Fitting an antibody to a ribonuclease P protein

The surface this antibody covers is a patch of the ribonuclease P protein component from Bacteria candidate phyla, where a highly charged loop lies beside short stretches of strand and the hydrophobic end of a helix. The binder is an Fv, made of heavy-chain and light-chain variable domains. All structures and binding effects here come from computation, not experiment.

Target: MLAAQNRLSKKTDFDAVLRGRARFTSKALYMKARPNKREVSRIGIMISKKVAKSAVTRNRIRRIIREEIGERIGDTRRECDMVFVGLPGLEKLSATEIRETTAKLIKEARVLC

Starting design: VH: EVQLVQSGAEVKKPGASVKVSCKASGYTFTNNYVYWVRQAPGQGLEWIGEISFKKGKTNFNEKFKSRATLTVDTSTSTAYLELSSLRSEDTAVYYCARGRRFTYWGQGTLVTVSS VL: DIQMTQSPSSLSASVGDRVTITCKASQNLYWPLAWFQQKPGKAPKGLIYSVSFLESGVPSRFSGSGSGTDFTLTISSLQPEDFATYYCQQSRTLPVTFGQGTKVEIK

Predicted complex (target, then binder):
Amino acid sequence: MLAAQNRLSKKTDFDAVLRGRARFTSKALYMKARPNKREVSRIGIMISKKVAKSAVTRNRIRRIIREEIGERIGDTRRECDMVFVGLPGLEKLSATEIRETTAKLIKEARVLC
Amino acid sequence: EVQLVQSGAEVKKPGASVKVSCKASGYTFTNNYVYWVRQAPGQGLEWIGEISFKKGKTNFNEKFKSRATLTVDTSTSTAYLELSSLRSEDTAVYYCARGRRFTYWGQGTLVTVSS
Amino acid sequence: DIQMTQSPSSLSASVGDRVTITCKASQNLYWPLAWFQQKPGKAPKGLIYSVSFLESGVPSRFSGSGSGTDFTLTISSLQPEDFATYYCQQSRTLPVTFGQGTKVEIK
């Protein structure tokens, strides 16, 4: 489970990450990152109604992604703010596929994070 | 106070091996990696490799991969670098470091390789 | 491997001088670029990470800048304790590599 200190919450922080150039994409999920001045990495997850109308479905997807990140956040090389963004089609992936895609993004992010 | 304490200086002959220890005290690190860097006399810094203290996974500078062994002992909070088939150009100060940004450094271990 | 080339290899300066050290990467870096200070007989000490962020306790006279392949460490007003060797470091790709160092000496 991803700890509270590792969660990005403010809209301005999400916007700052999303304005950056650093981007990693795998299937219907992408992640943007920027360095931070904190002692920990912070993670935001954006799953919009364009991905799934049901709040239950969106929350299920967020939970799968958050749990996978929580298992791997200690392996990052640098402190970053990271925002994971779902795209249409993400709702059609199995839980296993969502976990694998999330893990791939975190692994690729090690070049910056 | 966080400290990394390394084993003492060593004098070795060509062809021998050396094992340098690095013991952490002070508190538990959030980053699990131990880094090893060396510095030949009058020269710059050279990264040897790294080991995950928690998982034991290693990454090596290819230059050292065939001769270097990195291990950890979690029960004693100690990491080890073993370098085999020593040559005179391996004479250097060997440092361990910890923290994602190489924040904490050991005091260094001088290894002298001479006939 | 990403090679890091520093300029100059050494320089002489007086207390109060503005000192600029450059570092060129053989490949594009985003932000995994750091600067370290080392005094004789001591381990290196981090100064700057992610191009421009000061490590805790580092005086504001130190600053970092740059992007792509070209990066700069600046000391706005050199102090006696700043006479040391400075290294840039990339950690974007393994192996982690350092510049060859820049020795800052008292004039």

Numbering runs sequentially along each chain and follows no antibody scheme. At the start, the heavy chain faces the target's charged stretch from Asp75 to Glu79, while the light chain covers target Ala22, Ala33 to Lys37, Arg78, Val111 and Leu112. Each step alters the working design, the best so far, and is compared with it.

Step 1. Is the predicted effect of heavy-chain Y35E/R100H on affinity positive, negative, or null? Tyr35 grazes target Arg77. Arg100 forms a salt bridge with target Glu79, lies along Arg77 to Glu79, and hydrogen-bonds to the backbone of Ile73 and Thr76.

Result: Negative, so the pair is dropped. Glu35 still grazes target Arg77, and His100 keeps only its packing against that residue. A shorter, mostly neutral histidine probably suits target Glu79 poorly, though neither substitution is tested alone.

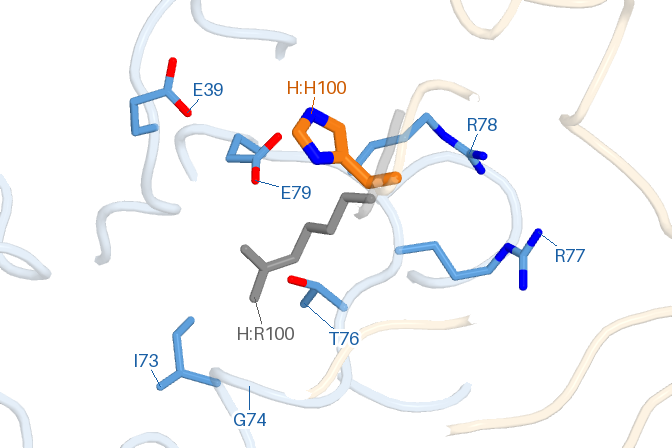
Heavy-chain R100H near target Ile73, Thr76, Arg77 and Glu79, with the old side chain gray, the new one orange and target residues blue. Dashes in these pictures mark polar contacts in a single prediction; the text goes by what most predictions agree on, which may be fewer bonds.

Step 2. Any predicted binding penalty from heavy-chain S52Y/R100K with light-chain R92Y/V96F? Ser52 has no steady contact, Arg100 grips the charged loop, Arg92 rests on target Val111, and Val96 grazes target Arg77.

Result: None; it's a predicted bonus, and all four join the working design. Tyr52 hydrogen-bonds to target Asp75, Lys100 keeps the bridge to target Glu79 without the backbone bonds, and Tyr92 covers target Val111 and Leu112. Phe96 only grazes target Arg77, which heavy-chain Tyr33 now leans on. The added hydrogen bond and hydrophobic cover may help, but the credit cannot be divided.

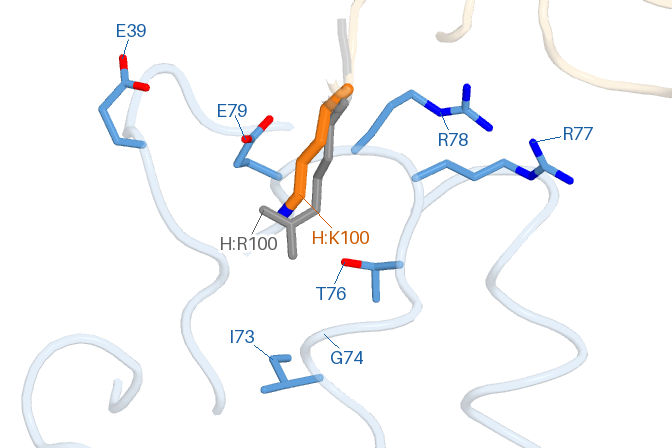
Heavy-chain R100K beside target Thr76, Arg77, Arg78 and Glu79.

Step 3. What would you expect heavy-chain Y33W/Y52K with light-chain P32H/S91D to do to binding strength, if anything? Tyr33 leans on target Arg77 and Tyr52 bonds to target Asp75. Pro32 sits against target Arg78 and Leu112, and Ser91 hydrogen-bonds to that same arginine.

Result: Probably weaken it, so the working design stays. Trp33 retains its packing, His32 bonds to the backbone of target Leu112 but leaves Arg78, and Asp91 forms a salt bridge with target Arg78. Lys52 finds no partner, light-chain Trp31 loses target Ala22, and light-chain Tyr92 loses target Leu112. The new polar contacts apparently fail to repay these losses.

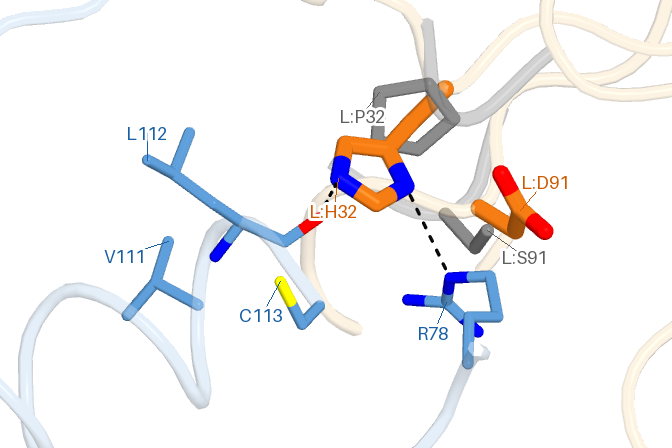
Light-chain P32H/S91D with target Arg78, Val111 and Leu112.

Step 4. Is the computed effect of light-chain F53K/F96H on affinity positive, negative, or null? Phe53 lies across target Pro35, Asn36 and Lys37, while Phe96 brushes target Arg77.

Result: Strongly negative, and both are discarded. The model cannot place this variant reliably, so its contacts are unknown. One possible cause is trading an aromatic face for a positive charge beside target Lys37.

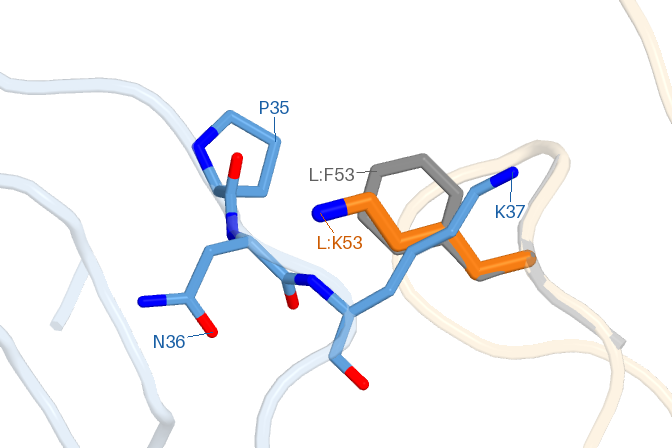
Light-chain F53K, overlaid on the earlier design's pose, with target Pro35, Asn36 and Lys37.

Step 5. Any modelled binding penalty from heavy-chain E50Y with light-chain P32F/F53W/L94Q? Glu50 forms a salt bridge with target Arg77, which Leu94 grazes. Pro32 meets target Arg78 and Leu112, and Phe53 covers target Pro35 to Lys37.

Result: Yes, a predicted penalty, and none is kept. The antibody sits differently, with Phe32 against target Arg77, Arg78, Leu112 and Cys113, and Trp53 on target Pro35 and Lys37. Tyr50 and Gln94 hold nothing steadily. The lost salt bridge or the added bulk could be responsible.

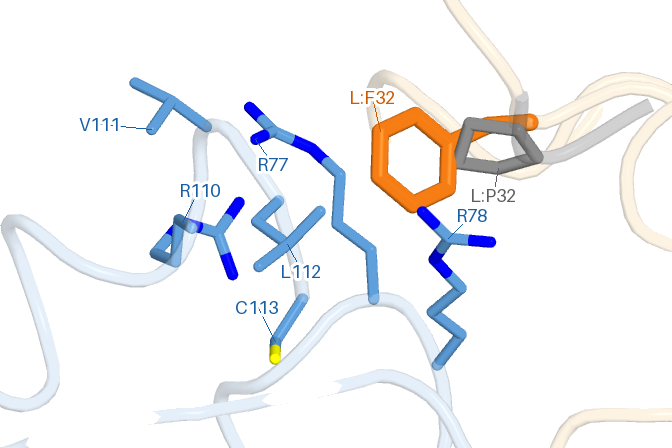
Light-chain P32F with target Arg77, Arg78, Leu112 and Cys113, the old binder overlaid on the new pose.

Step 6. What should heavy-chain G56L/K100R with light-chain P32V/F53L do to binding, if anything? Gly56 has no steady contact, and Lys100 touches target Arg77 and pairs with Glu79. Pro32 rests on target Arg78 and Leu112, and Phe53 on target Pro35 to Lys37.

Result: Probably weaken it, so the set is dropped. Arg100 keeps the salt bridge and bonds to target Thr76, Val32 packs as proline did, and Leu56 stays free. Leu53 reaches only target Lys37. Heavy-chain Lys54 gains a bridge to target Asp75, but heavy-chain Lys55 nears the like-charged target Arg72. That repulsion or the reduced cover from Leu53 may outweigh the gains.

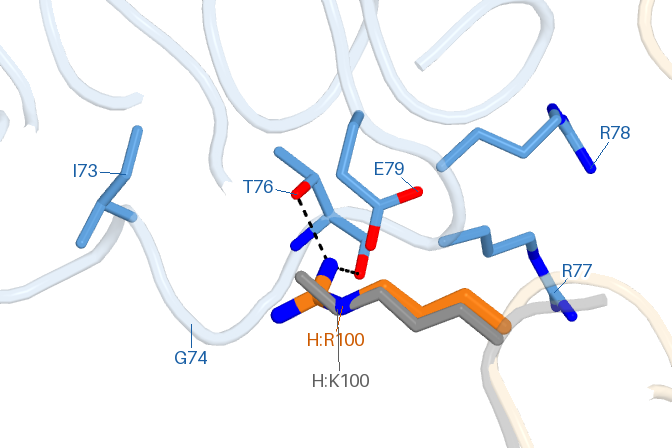
Heavy-chain K100R among target Thr76, Arg77, Arg78 and Glu79.

Step 7. Is the predicted effect of heavy-chain R101K/T103S on affinity positive, negative, or null? Arg101 forms a salt bridge with target Glu79, and Thr103 has no lasting contact.

Result: Positive, and both are carried forward. Neither new residue touches the target steadily, but heavy-chain Tyr52 now packs against target Asp75, and heavy-chain Lys54 pairs with the same aspartate. The benefit may be indirect, through loop shape; the contacts do not settle it.

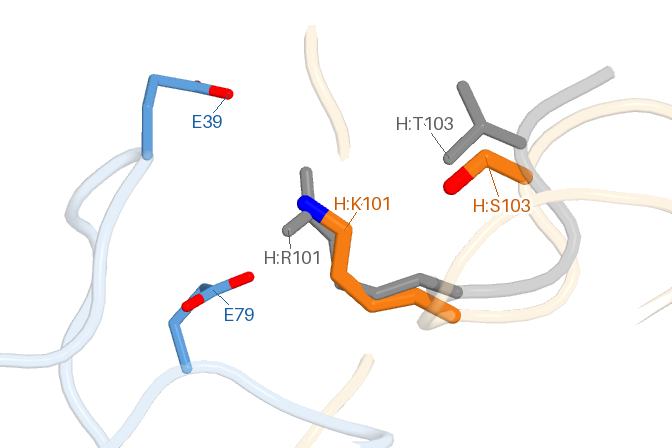
Heavy-chain R101K/T103S with target Glu39 and Glu79.

Step 8. Any computed binding penalty from heavy-chain N59D with light-chain F96Y? Asn59 skims target Arg77, and Phe96 by now packs against it.

Result: None predicted, and no bonus either, so the working design stands. Asp59 still only skims target Arg77, Tyr96 hydrogen-bonds to it, and heavy-chain Tyr33 bonds to the backbone of target Asp75. Polar contact and packing seem roughly interchangeable at light-chain position 96.

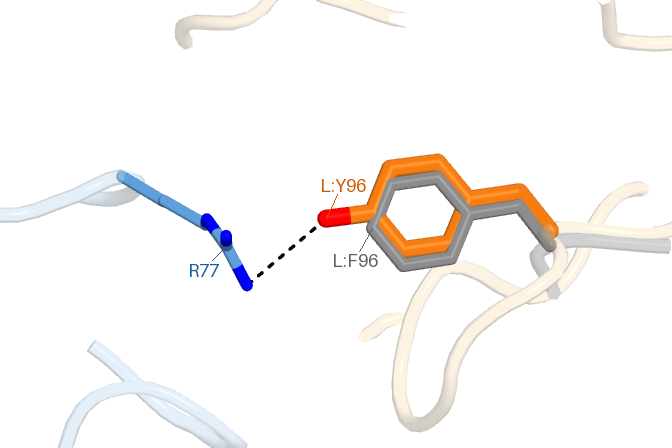
Light-chain F96Y beside target Arg77.

Step 9. What would you expect light-chain L94F to do to binding strength? Leu94 makes only glancing contact with target Arg77.

Result: Probably nothing, and leucine stays. Phe94 also just brushes that arginine, suggesting that this position is too peripheral for a larger ring to help.

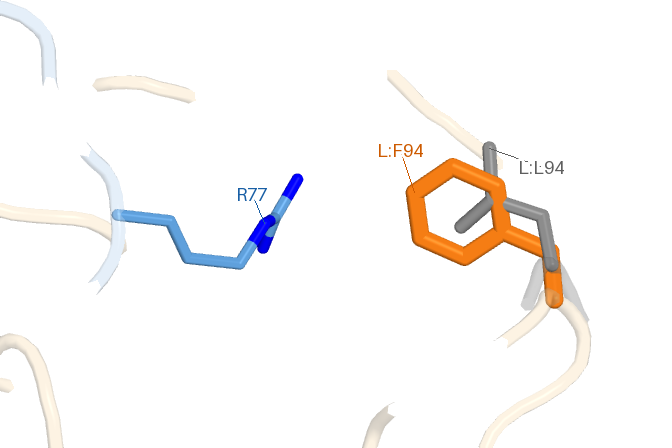
Light-chain L94F near target Arg77.

Step 10. Is the modelled effect of heavy-chain Y33L on affinity positive, negative, or null? Tyr33 lies against target Arg77.

Result: Negative, so tyrosine is retained. Leu33 still meets the arginine, but heavy-chain Tyr52 and Lys54 lose their polar links to target Asp75. A flat ring may suit the arginine, and support the neighboring loop, better than a branched side chain does.

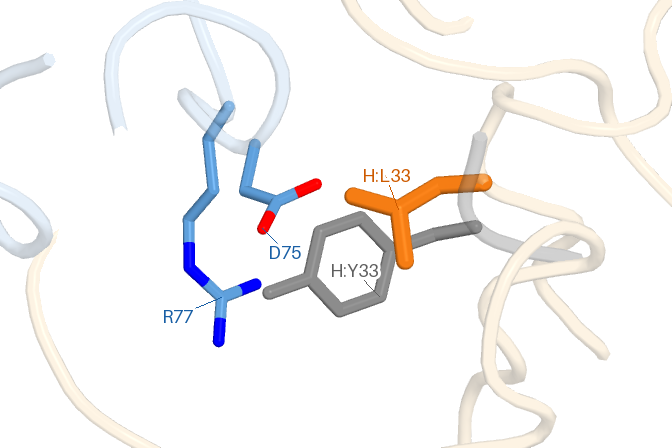
Heavy-chain Y33L with target Asp75 and Arg77.

Step 11. Any predicted binding penalty from light-chain P32V? Pro32 nestles against target Arg78 and Leu112.

Result: None, and no expected bonus either, so proline remains. Valine, similarly small and nonpolar, touches the same residues and probably fills the same space. The bridge from heavy-chain Lys54 to target Asp75 disappears at no evident cost.

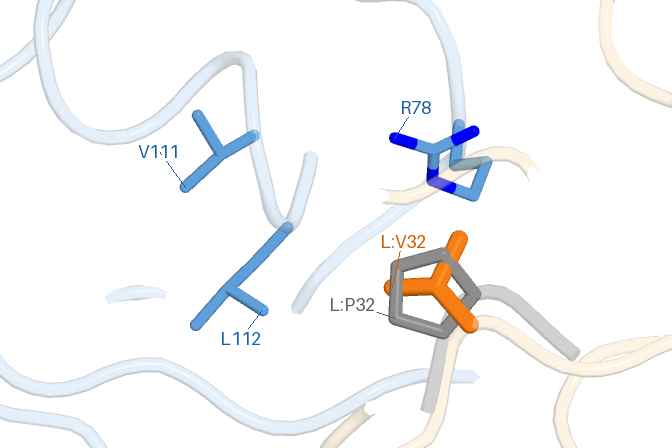
Light-chain P32V with target Arg78, Val111 and Leu112.

Step 12. What should heavy-chain K100Y with light-chain S50G do to binding, if anything? Lys100 lies along target Arg77 and Glu79, forming a salt bridge with the latter, and Ser50 touches target Pro35.

Result: Probably weaken it greatly, and neither is kept. The antibody shifts, Tyr100 rests on target Arg77 and Arg78, Gly50 scarcely reaches target Pro35, and heavy-chain Lys54 leaves target Asp75. As in step 1, losing the positive charge opposite target Glu79 is a likely cause, though again it is not isolated.

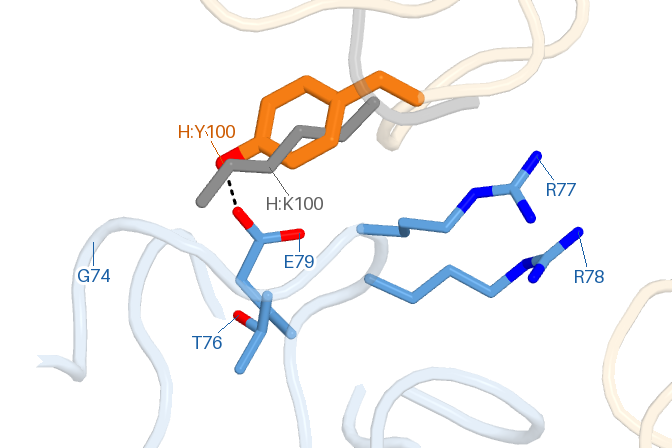
Heavy-chain K100Y beside target Arg77, Arg78 and Glu79.

Step 13. Is the computed effect of heavy-chain G56L with light-chain P32V on affinity positive, negative, or null? Gly56 has no steady partner, while Pro32 contacts target Arg78 and Leu112.

Result: Null, leaving the working design unchanged. Leu56 finds no partner, and Val32 preserves proline's contacts. Both appear in step 6, so that loss more likely involves heavy-chain K100R or light-chain F53L.

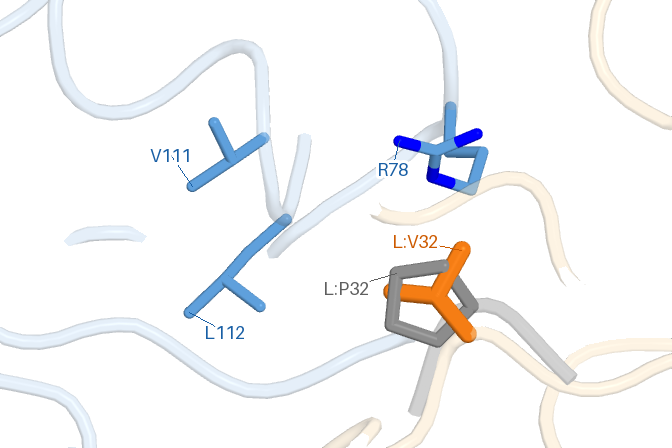
Light-chain P32V next to target Arg78, Val111 and Leu112.

Step 14. Any modelled binding penalty from light-chain F96D? Phe96 presses against target Arg77.

Result: None predicted, nor any bonus, so phenylalanine stays. Asp96 forms a salt bridge with that arginine. Heavy-chain Lys55, Lys100 and Lys101 gain polar links to target Glu71, Thr76 and Glu39 respectively, while heavy-chain Tyr52 and Lys54 lose theirs to target Asp75. The gains and losses seem to cancel.

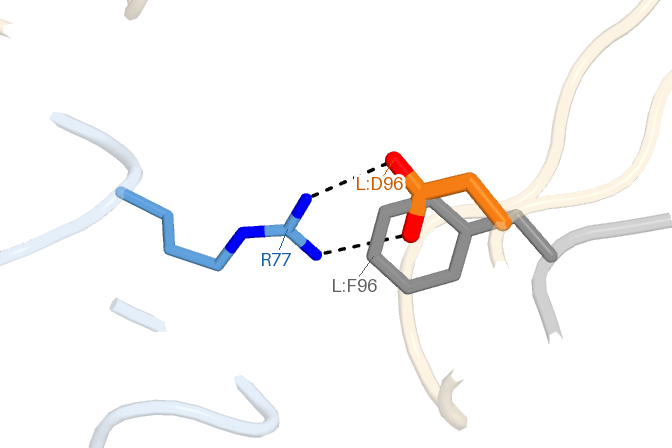
Light-chain F96D beside target Arg77.

Step 15. What would you expect light-chain P32G to do to binding strength? The proline ring sits against target Arg78 and Leu112.

Result: Probably weaken it sharply, so it is rejected. Gly32 hardly reaches either residue, light-chain Tyr92 loses target Val111, and heavy-chain Lys54 loses target Asp75. Since valine is tolerated, the likely need is a compact side chain that fills this space. Glycine leaves it empty and may loosen the loop.

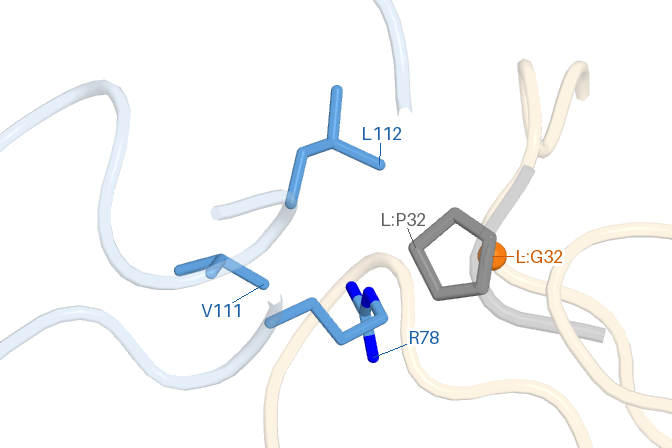
Light-chain P32G with target Arg78, Val111 and Leu112.

Step 16. Is the predicted effect of heavy-chain Y35F with light-chain P32F/S91N/Y92E on affinity positive, negative, or null? Tyr35 grazes target Arg77, and Pro32 meets target Arg78 and Leu112. Ser91 hydrogen-bonds to target Arg78, and Tyr92 covers target Val111 and Leu112.

Result: Strongly negative, and all are discarded. No dependable arrangement of the complex emerges, so contacts cannot explain the loss. Crowding from Phe32 and the charge of Glu92 against a hydrophobic patch are plausible causes.

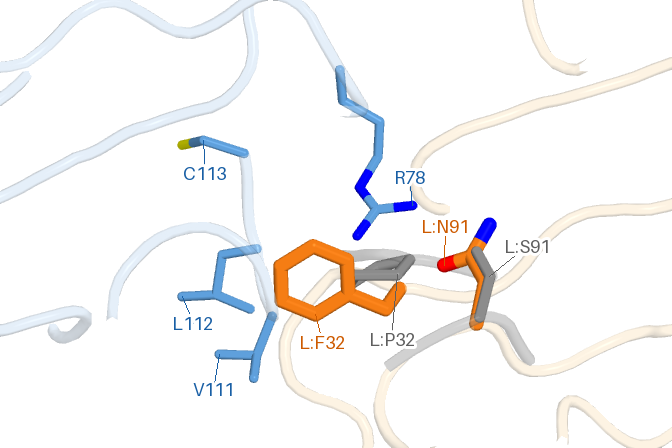
Light-chain P32F/S91N, overlaid on the earlier design's pose, with target Arg78, Val111, Leu112 and Cys113.

Step 17. Any computed binding penalty from heavy-chain F102W? Phe102 makes no steady contact with the target.

Result: None; it's a predicted bonus, and tryptophan enters the working design. Trp102 has no steady target contact either, but heavy-chain Lys100 now packs against target Arg78, and heavy-chain Lys101 pairs with target Glu39. Heavy-chain Lys54 releases target Asp75, and light-chain Ser50 releases target Pro35. The larger ring perhaps braces its loop so that the two adjacent lysines sit better.

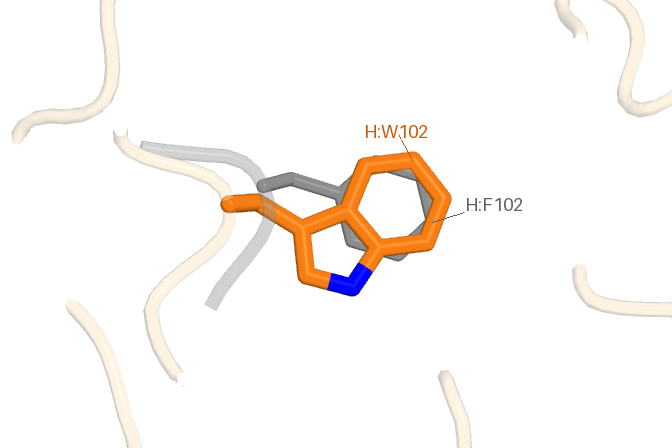
Heavy-chain F102W, with no target residue close enough to draw.

Step 18. What should heavy-chain T30M do to binding, if anything? Thr30 has no lasting contact with the target.

Result: Probably nothing, so threonine stays. Met30 also makes no steady contact, presumably lying too far out to matter, although light-chain Ser50 regains target Pro35.

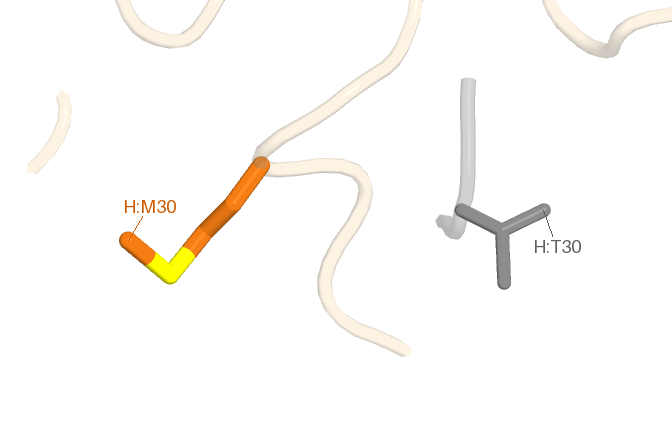
Heavy-chain T30M, the old binder overlaid on the new pose, with no target residue near enough to draw.

The best design overall is the one from step 17, carrying heavy-chain S52Y/R100K/R101K/F102W/T103S and light-chain R92Y/V96F. It is predicted to bind far better than the starting design, and its interface is modelled with confidence.

Final design: VH: EVQLVQSGAEVKKPGASVKVSCKASGYTFTNNYVYWVRQAPGQGLEWIGEIYFKKGKTNFNEKFKSRATLTVDTSTSTAYLELSSLRSEDTAVYYCARGKKWSYWGQGTLVTVSS VL: DIQMTQSPSSLSASVGDRVTITCKASQNLYWPLAWFQQKPGKAPKGLIYSVSFLESGVPSRFSGSGSGTDFTLTISSLQPEDFATYYCQQSYTLPFTFGQGTKVEIK

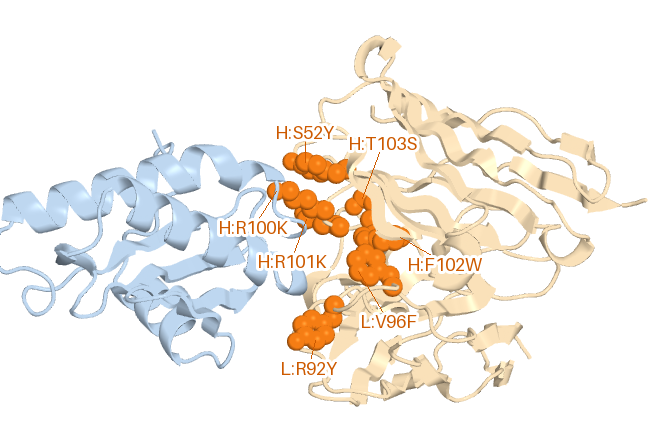
The whole final complex, with the target pale blue, the binder pale orange and side chains that differ from the start as orange spheres.

What does this target want from a binder? Along its charged loop, the predictions favor complementary charges flanked by aromatic rings. Heavy-chain Lys100 pairs with target Glu79, and heavy-chain Glu50 with target Arg77. Heavy-chain Tyr33 lies against that arginine, and heavy-chain Tyr52 bonds to target Asp75. Tryptophan is favored at heavy-chain position 102, apparently as indirect support, with the neighboring Lys101 reaching target Glu39.

Across the rest of the patch, they favor aromatic cover: light-chain Tyr30, Trp31 and Tyr92 around target Leu112, and light-chain Phe53 over target Pro35 to Lys37, although the first two are never varied. Light-chain Ser91 hydrogen-bonds to target Arg78, and light-chain position 32 does best with compact proline or valine. Light-chain position 96 is permissive, accepting phenylalanine, tyrosine or aspartate.

The predictions most directly disfavor glycine at light-chain position 32 and leucine at heavy-chain position 33. Less certainly, because the substitutions come in groups, they argue against removing the charge at heavy-chain position 50 or 100, putting large rings at light-chain position 32, and replacing the aromatics at light-chain positions 53 and 92 with charged side chains.